# Single-residue changes in a nanobody against a PemK family regulator

The target is a PemK family transcriptional regulator from Bacillaceae, or possibly one domain of it.

Target sequence: MIKTVKRGEVYLANMDTDVQGVLIVQNNRGNLFSPTTIVLEIKDTKIDYFSLRTIDKSRLIKRVGQLSTYQMQQVSENMTAVILGVREPALV

Starting nanobody (VHH) sequence: EVQLVESGGGLVQPGGSLRLSCAASGRSVGVVYMGWYRQAPGKGRELVAGITSDGSRTGYADSVKGRFTISRDNAKNTLYLQMNSLRPEDTAVYYCAFKVVRPNELGIYFYRYWGQGTLVTVSS

Predicted complex (target, then binder):
Amino acid sequence: MIKTVKRGEVYLANMDTDVQGVLIVQNNRGNLFSPTTIVLEIKDTKIDYFSLRTIDKSRLIKRVGQLSTYQMQQVSENMTAVILGVREPALV
Amino acid sequence: EVQLVESGGGLVQPGGSLRLSCAASGRSVGVVYMGWYRQAPGKGRELVAGITSDGSRTGYADSVKGRFTISRDNAKNTLYLQMNSLRPEDTAVYYCAFKVVRPNELGIYFYRYWGQGTLVTVSS
């Protein structure tokens, strides 16, 4: 059973009807002390920012990777835009 | 680029057994999960059993726990499903699938490859 997870890790997880990739997005204080974690589902080739879920850690099957600090910065910016309704700056 | 071919399906009486095989060929780099799915007529495809590529974890649908066993032989690049105590409700086309991870600088991508399926009929 997976006991400790870190923000930015990617797992295979049992999501009831199928096994899916998930990205851990809960902060690591929460990850240390909670039996649950917060994930975004990875659907096919992209992170689904509309599939934010709290799941029991027992659903996690195996760690399959980890996003870099740079990739997680992009994840955090996208979550801010999608979930909190803050528009990203237009950059050139 | 992974090609999967299922075999071992057929007609069997209730209470009988079958062993399905899934032979994989082509590039298997990045395979993280292998599973057996089934689709009964008029129903959606459902996960029946799965195994991680290193064999460390297995999982089963509640409807088959204790009756079905997933296993693999990496030397032969083959996935198996031993099906015991078969019931008419197990009648379906059975598919194997491999899930492949492709990490890169932009993210982590998942692809799934399917076989063509093998029919299992459990005749009451």

The site centres on hydrophobic strand residues of the target, including V10, L12, V19, I61 and V64. The target also presents charged D18 and K62, a loop containing T45, and Q71 on a helix. The nanobody meets this surface with all three CDRs and with framework residues Y37 and L47.

Numbering is sequential along each chain and follows no antibody scheme. Residues belong to the binder unless marked as the target's. All structures are computer models, and every effect on binding is predicted from them rather than measured. Each variant is built on and compared with the current lead, initially the starting nanobody.

## Y109→S

Y109→S, in CDR3, is predicted to leave binding unaffected. Tyrosine rests against target T45. Serine keeps that contact and adds a hydrogen bond to the same residue's backbone, which may offset the loss of the ring. The change is not kept.

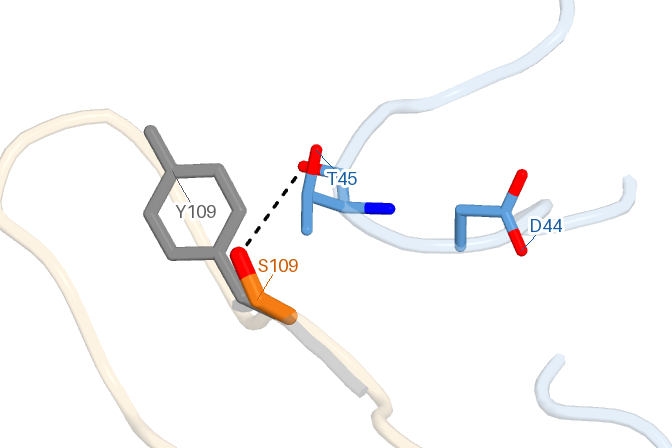
Y109→S beside target D44 and T45, with the old side chain in gray, the new one in orange and target residues in blue. The close-ups each come from a single predicted structure, whose polar contacts are dashed; some don't hold up in repeat predictions, and the text doesn't count them.

## E105→D

Under E105→D, the computed affinity does not move. Both acids at this CDR3 position hydrogen-bond to target Q71 through their own backbone, which probably explains why a shorter side chain matters little. E105 stays.

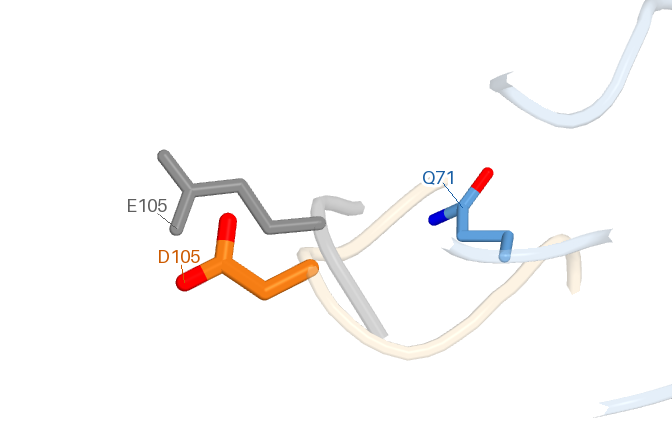
E105→D shown with target Q71.

## Y33→F

With Y33→F, the nanobody is expected to bind much as before. This CDR1 tyrosine lies against target L12 and V19, while phenylalanine retains only the latter contact. The hydroxyl appears dispensable when the ring remains. The current lead keeps Y33.

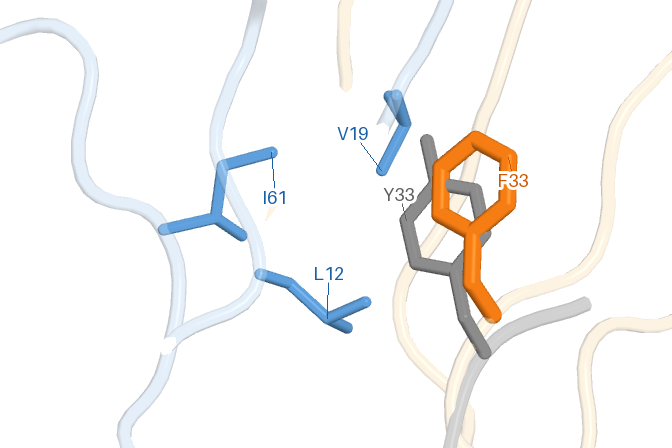
Y33→F among target L12, V19 and I61.

## Y109→H

For the Y109→H variant, the modelled strength of binding persists. Histidine preserves the packing against target T45 and hydrogen-bonds to its backbone, while neighbouring F110 loses its main-chain hydrogen bond with target D44. Gain and loss may cancel, and the change is set aside.

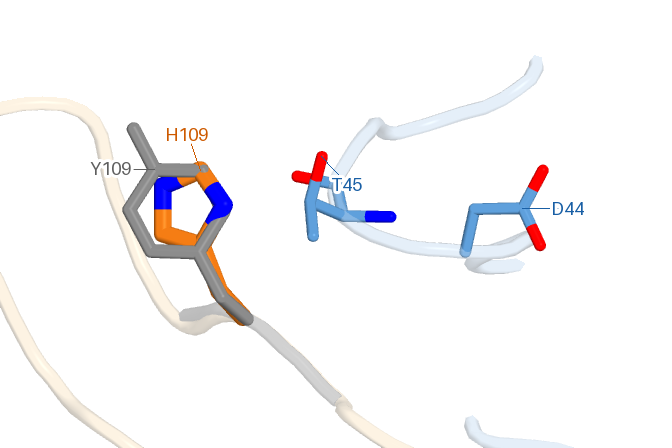
Y109→H next to target D44 and T45.

## R57→Y

Against the current lead, R57→Y gives better predicted binding. In CDR2, arginine touches target I61 and hydrogen-bonds to its backbone. Tyrosine gives up the bond but keeps the packing. A rigid, uncharged ring may suit this hydrophobic neighbour better than a flexible cation, although the contacts alone do not explain the gain. This variant becomes the current lead.

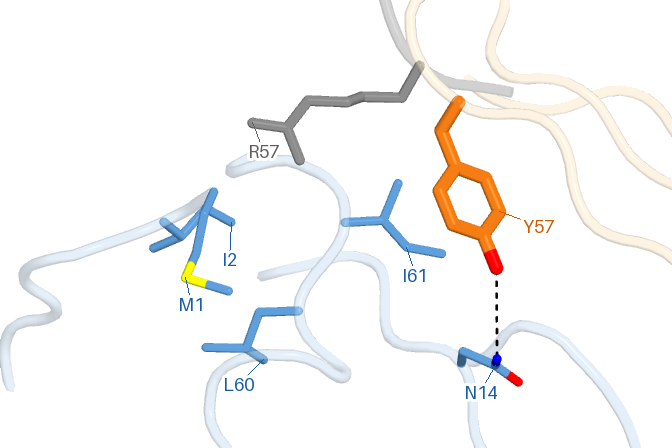
R57→Y with target M1, I2, N14, L60 and I61.

## P103→F

For binding to the target, P103→F is predicted to be beneficial. The CDR3 proline makes no lasting contact, whereas phenylalanine lies across target V10, V64, G65, Q66 and L67. Covering this largely nonpolar patch is the likely source of the gain.

The rest of the loop adjusts. K99 gains a hydrogen bond to the backbone of target V19, Y109 reaches target K46, and the main-chain bond of F110 moves from target D44 to T45. I108 releases target G65 and F110 releases target V64, both now met by the new ring. The change joins Y57 in the current lead.

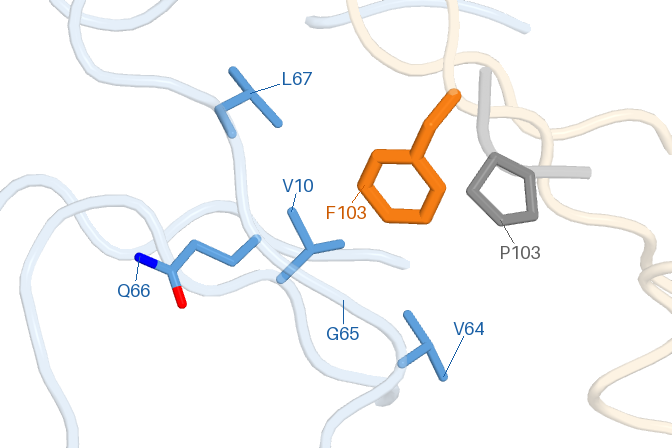
P103→F with target V10, V64, G65, Q66 and L67.

## S56→G

Here the change is S56→G, and modelled binding is unaffected by it. Neither residue at this CDR2 position is in steady contact with the target, so removing the side chain presumably costs the interface little. S56 is retained.

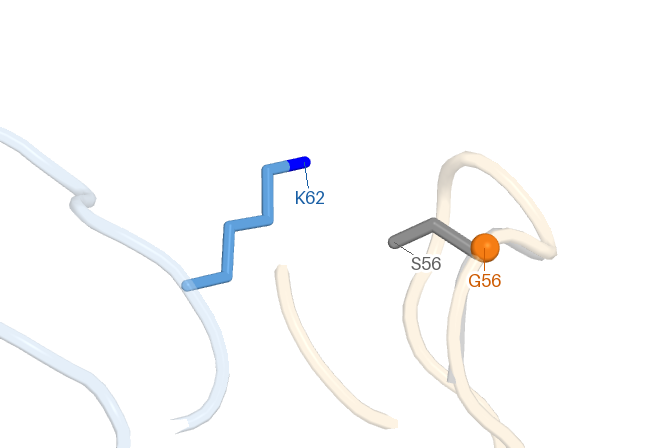
S56→G shown with target K62.

## D54→Y

Under D54→Y, the predicted affinity drops sharply. The CDR2 aspartate sits against target K62 and forms a salt bridge with it, while tyrosine only grazes the lysine. Elsewhere, K99 loses its bond to target V19, F103 loses target Q66, and the main-chain bond of F110 returns from target T45 to D44. Losing the charge pair probably contributes, and the bulky ring may disturb the wider fit. D54 stays.

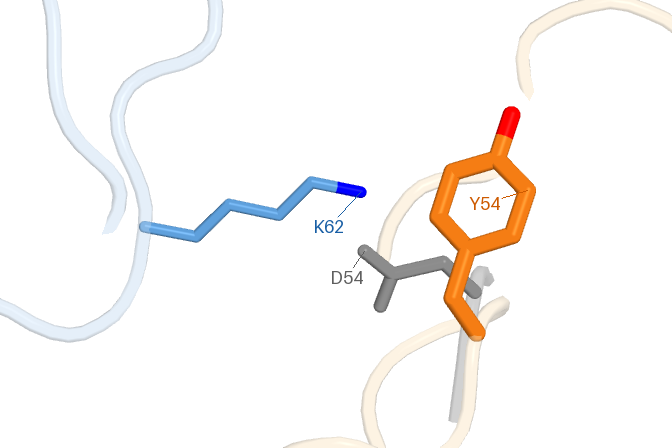
D54→Y beside target K62.

## Y109→L

With Y109→L, the nanobody is expected to bind less tightly. Tyrosine now contacts target T45 and K46, but leucine reaches only the threonine. F103 also loses target Q66, while F110 picks up target L12. The tolerated serine and histidine both made a hydrogen bond that leucine's side chain cannot, which hints that this position suits some polarity. Those variants preceded F103, however, so the comparison is imperfect. Y109 is kept.

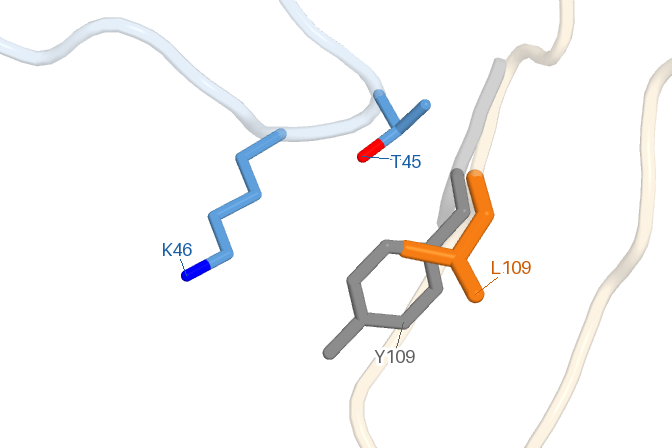
Y109→L with target T45 and K46.

## Y33→R

For the Y33→R variant, the computed strength of binding shrinks greatly. Tyrosine covers target L12 and V19, but the arginine variant cannot be placed reliably on the target, so its contacts are unknown. A charged group is plausibly a poor match for these aliphatic residues. The change is discarded.

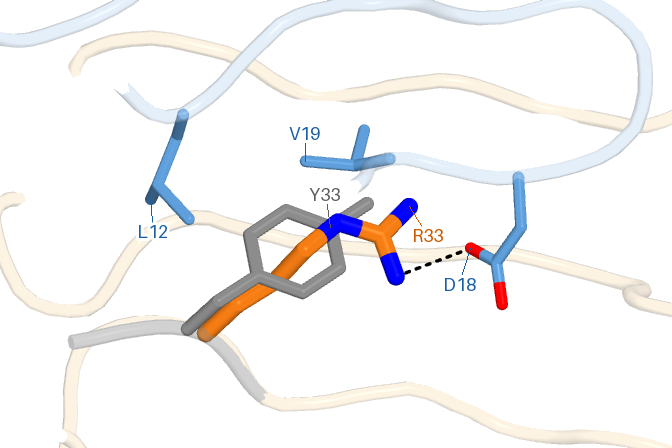
Y33→R with target L12, D18 and V19.

## V32→F

Compared with the current lead, V32→F gives far worse predicted binding. The CDR1 valine nestles against target L12 and V64. With phenylalanine, no dependable model of the complex emerges. Both side chains are hydrophobic, so size or shape is the likelier problem. V32 remains.

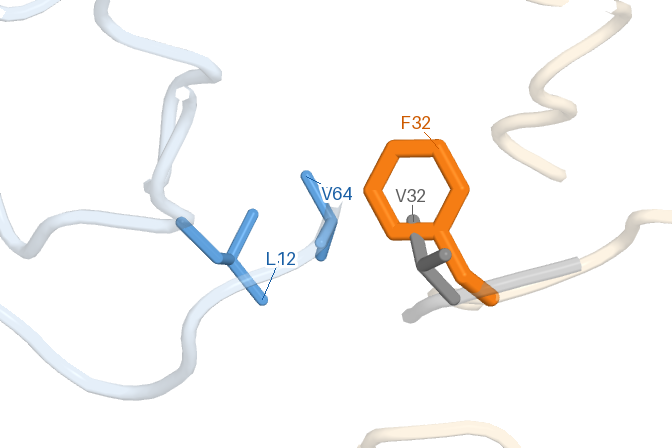
V32→F beside target L12 and V64.

## V32→L

For modelled binding, V32→L is detrimental. Leucine keeps the contact with target L12 but trades target V64 for K62. D54 no longer packs against that lysine, K99 loses its bond to target V19, and F103 loses target G65. I108 and F110 regain target G65 and V64, respectively. Together with the phenylalanine result, this suggests a tight space in which the penalty rises with bulk. The current lead keeps valine.

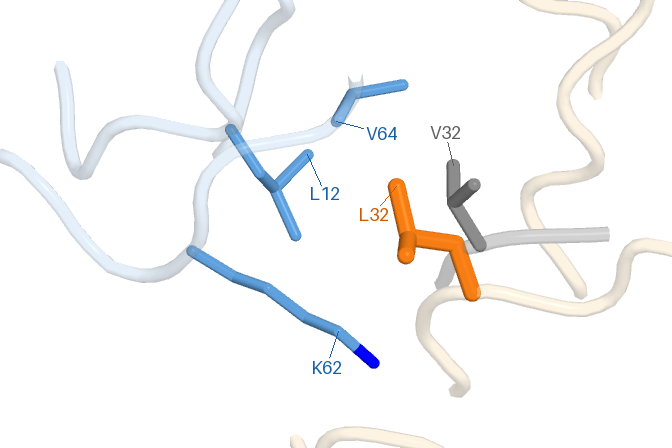
V32→L among target L12, K62 and V64.

## Y33→G

Here the change is Y33→G, and predicted binding is greatly diminished by it. Glycine removes the side chain that covers target L12 and V19, and the variant has no trustworthy bound arrangement. With phenylalanine tolerated and arginine not, the position appears to need a substantial nonpolar surface. The change is dropped.

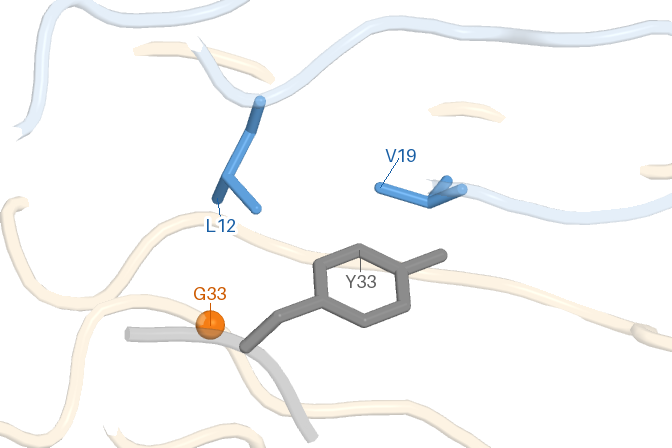
Y33→G with target L12 and V19.

## D54→S

Under D54→S, the computed affinity moves downward. Serine loses the salt bridge and scarcely reaches target K62, and the bond from K99 to target V19 also disappears. Since small and large neutral replacements both fare worse, the negative charge is probably what matters, with tyrosine's bulk perhaps adding to its larger penalty. D54 is retained.

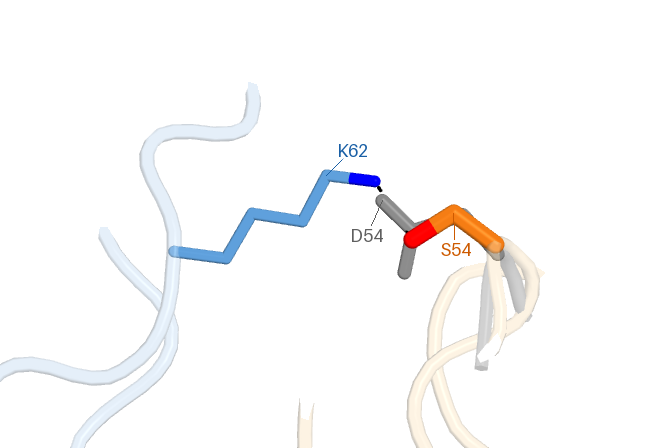
D54→S beside target K62.

## I108→V

With I108→V, the nanobody is expected to bind more tightly. In the current lead, this CDR3 isoleucine sits among target V10, I42, I47 and L67, and valine meets the same residues. The contacts therefore do not explain the gain, though the smaller side chain may fit this hydrophobic cluster with less strain. V108 is carried forward with Y57 and F103.

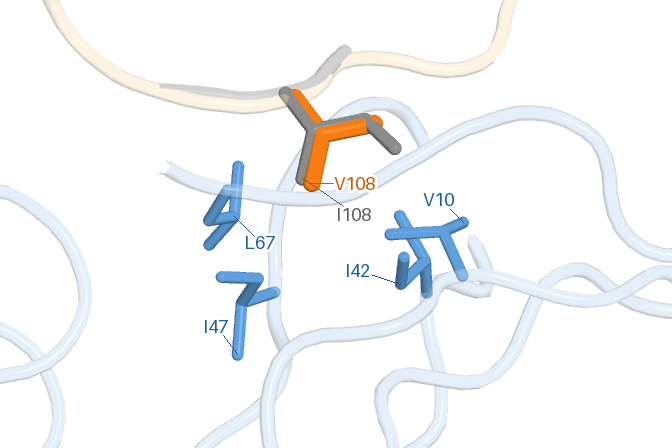
I108→V among target V10, I42, I47 and L67.

## L106→M

For the L106→M variant, the predicted strength of binding holds steady. Leucine and methionine at this CDR3 position each only brush target Q71, so the exchange probably has little to act on. L106 stays.

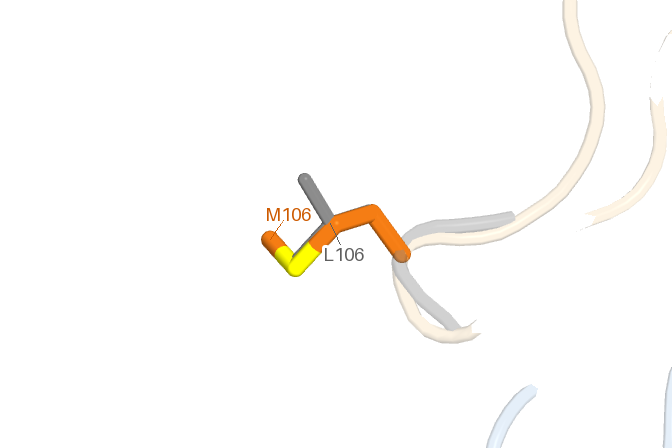
L106→M, with no target residue near enough to be drawn.

## Y33→W

Relative to the current lead, Y33→W is about equivalent in modelled binding. Tryptophan covers target L12 and V19 as tyrosine does, consistent with a general preference for an aromatic ring here. K99 loses its hydrogen bond to target V19 at no evident net cost. The change is not adopted.

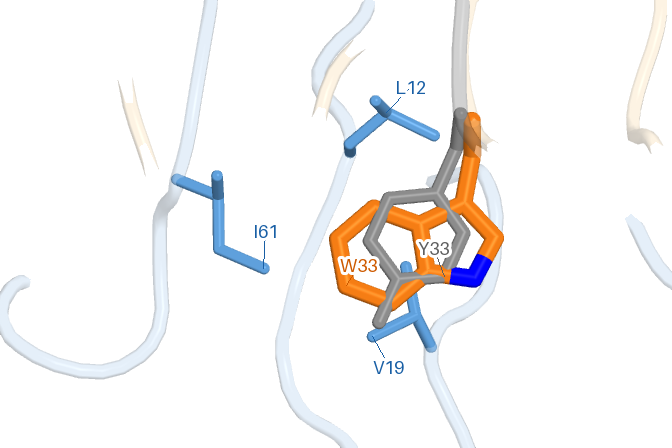
Y33→W with target L12, V19 and I61.

## The final design: R57→Y/P103→F/I108→V

The best design overall carries R57→Y/P103→F/I108→V. It is predicted to bind far better than the starting nanobody, and its interface is modelled with confidence.

Final sequence: EVQLVESGGGLVQPGGSLRLSCAASGRSVGVVYMGWYRQAPGKGRELVAGITSDGSYTGYADSVKGRFTISRDNAKNTLYLQMNSLRPEDTAVYYCAFKVVRFNELGVYFYRYWGQGTLVTVSS

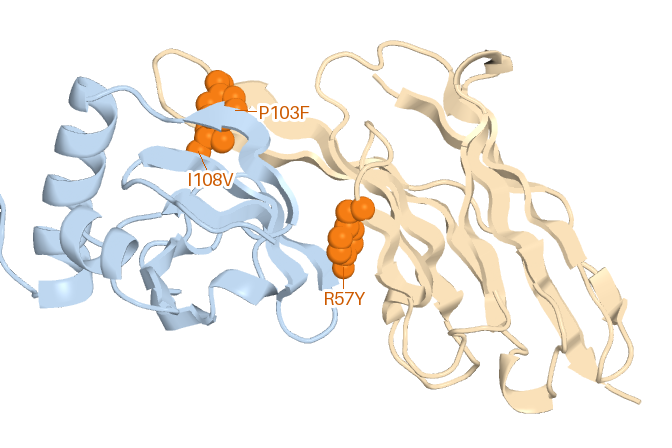
The whole final complex, with the target in pale blue, the binder in pale orange and the side chains of R57→Y/P103→F/I108→V as orange spheres.

## What this target wants from a binder

The predictions favor well-fitted nonpolar cover of the target's hydrophobic residues. This means an aromatic ring at position 33 against target V19, tyrosine at 57 against target I61, and phenylalanine at 103 across target V10 and V64 to L67. Compact valine is preferred at 32, against target L12 and V64, and at 108, among target V10, I42, I47 and L67.

Among polar contacts, the predictions favor aspartate at 54, paired with target K62, and a side chain capable of hydrogen bonding at 109, beside target T45. The modelled interface also includes Y37, L47 and R112 around target D18, F110 against target V10, G21 and I42, and backbone bonds from N104 and E105 to target Q71, although no variant tests their removal.

The changes to avoid are added bulk at 32, glycine or arginine at 33, loss of the acid at 54, and leucine at 109. The modest changes tried at 56, 105 and 106, where side chains make little target contact, bring no predicted benefit.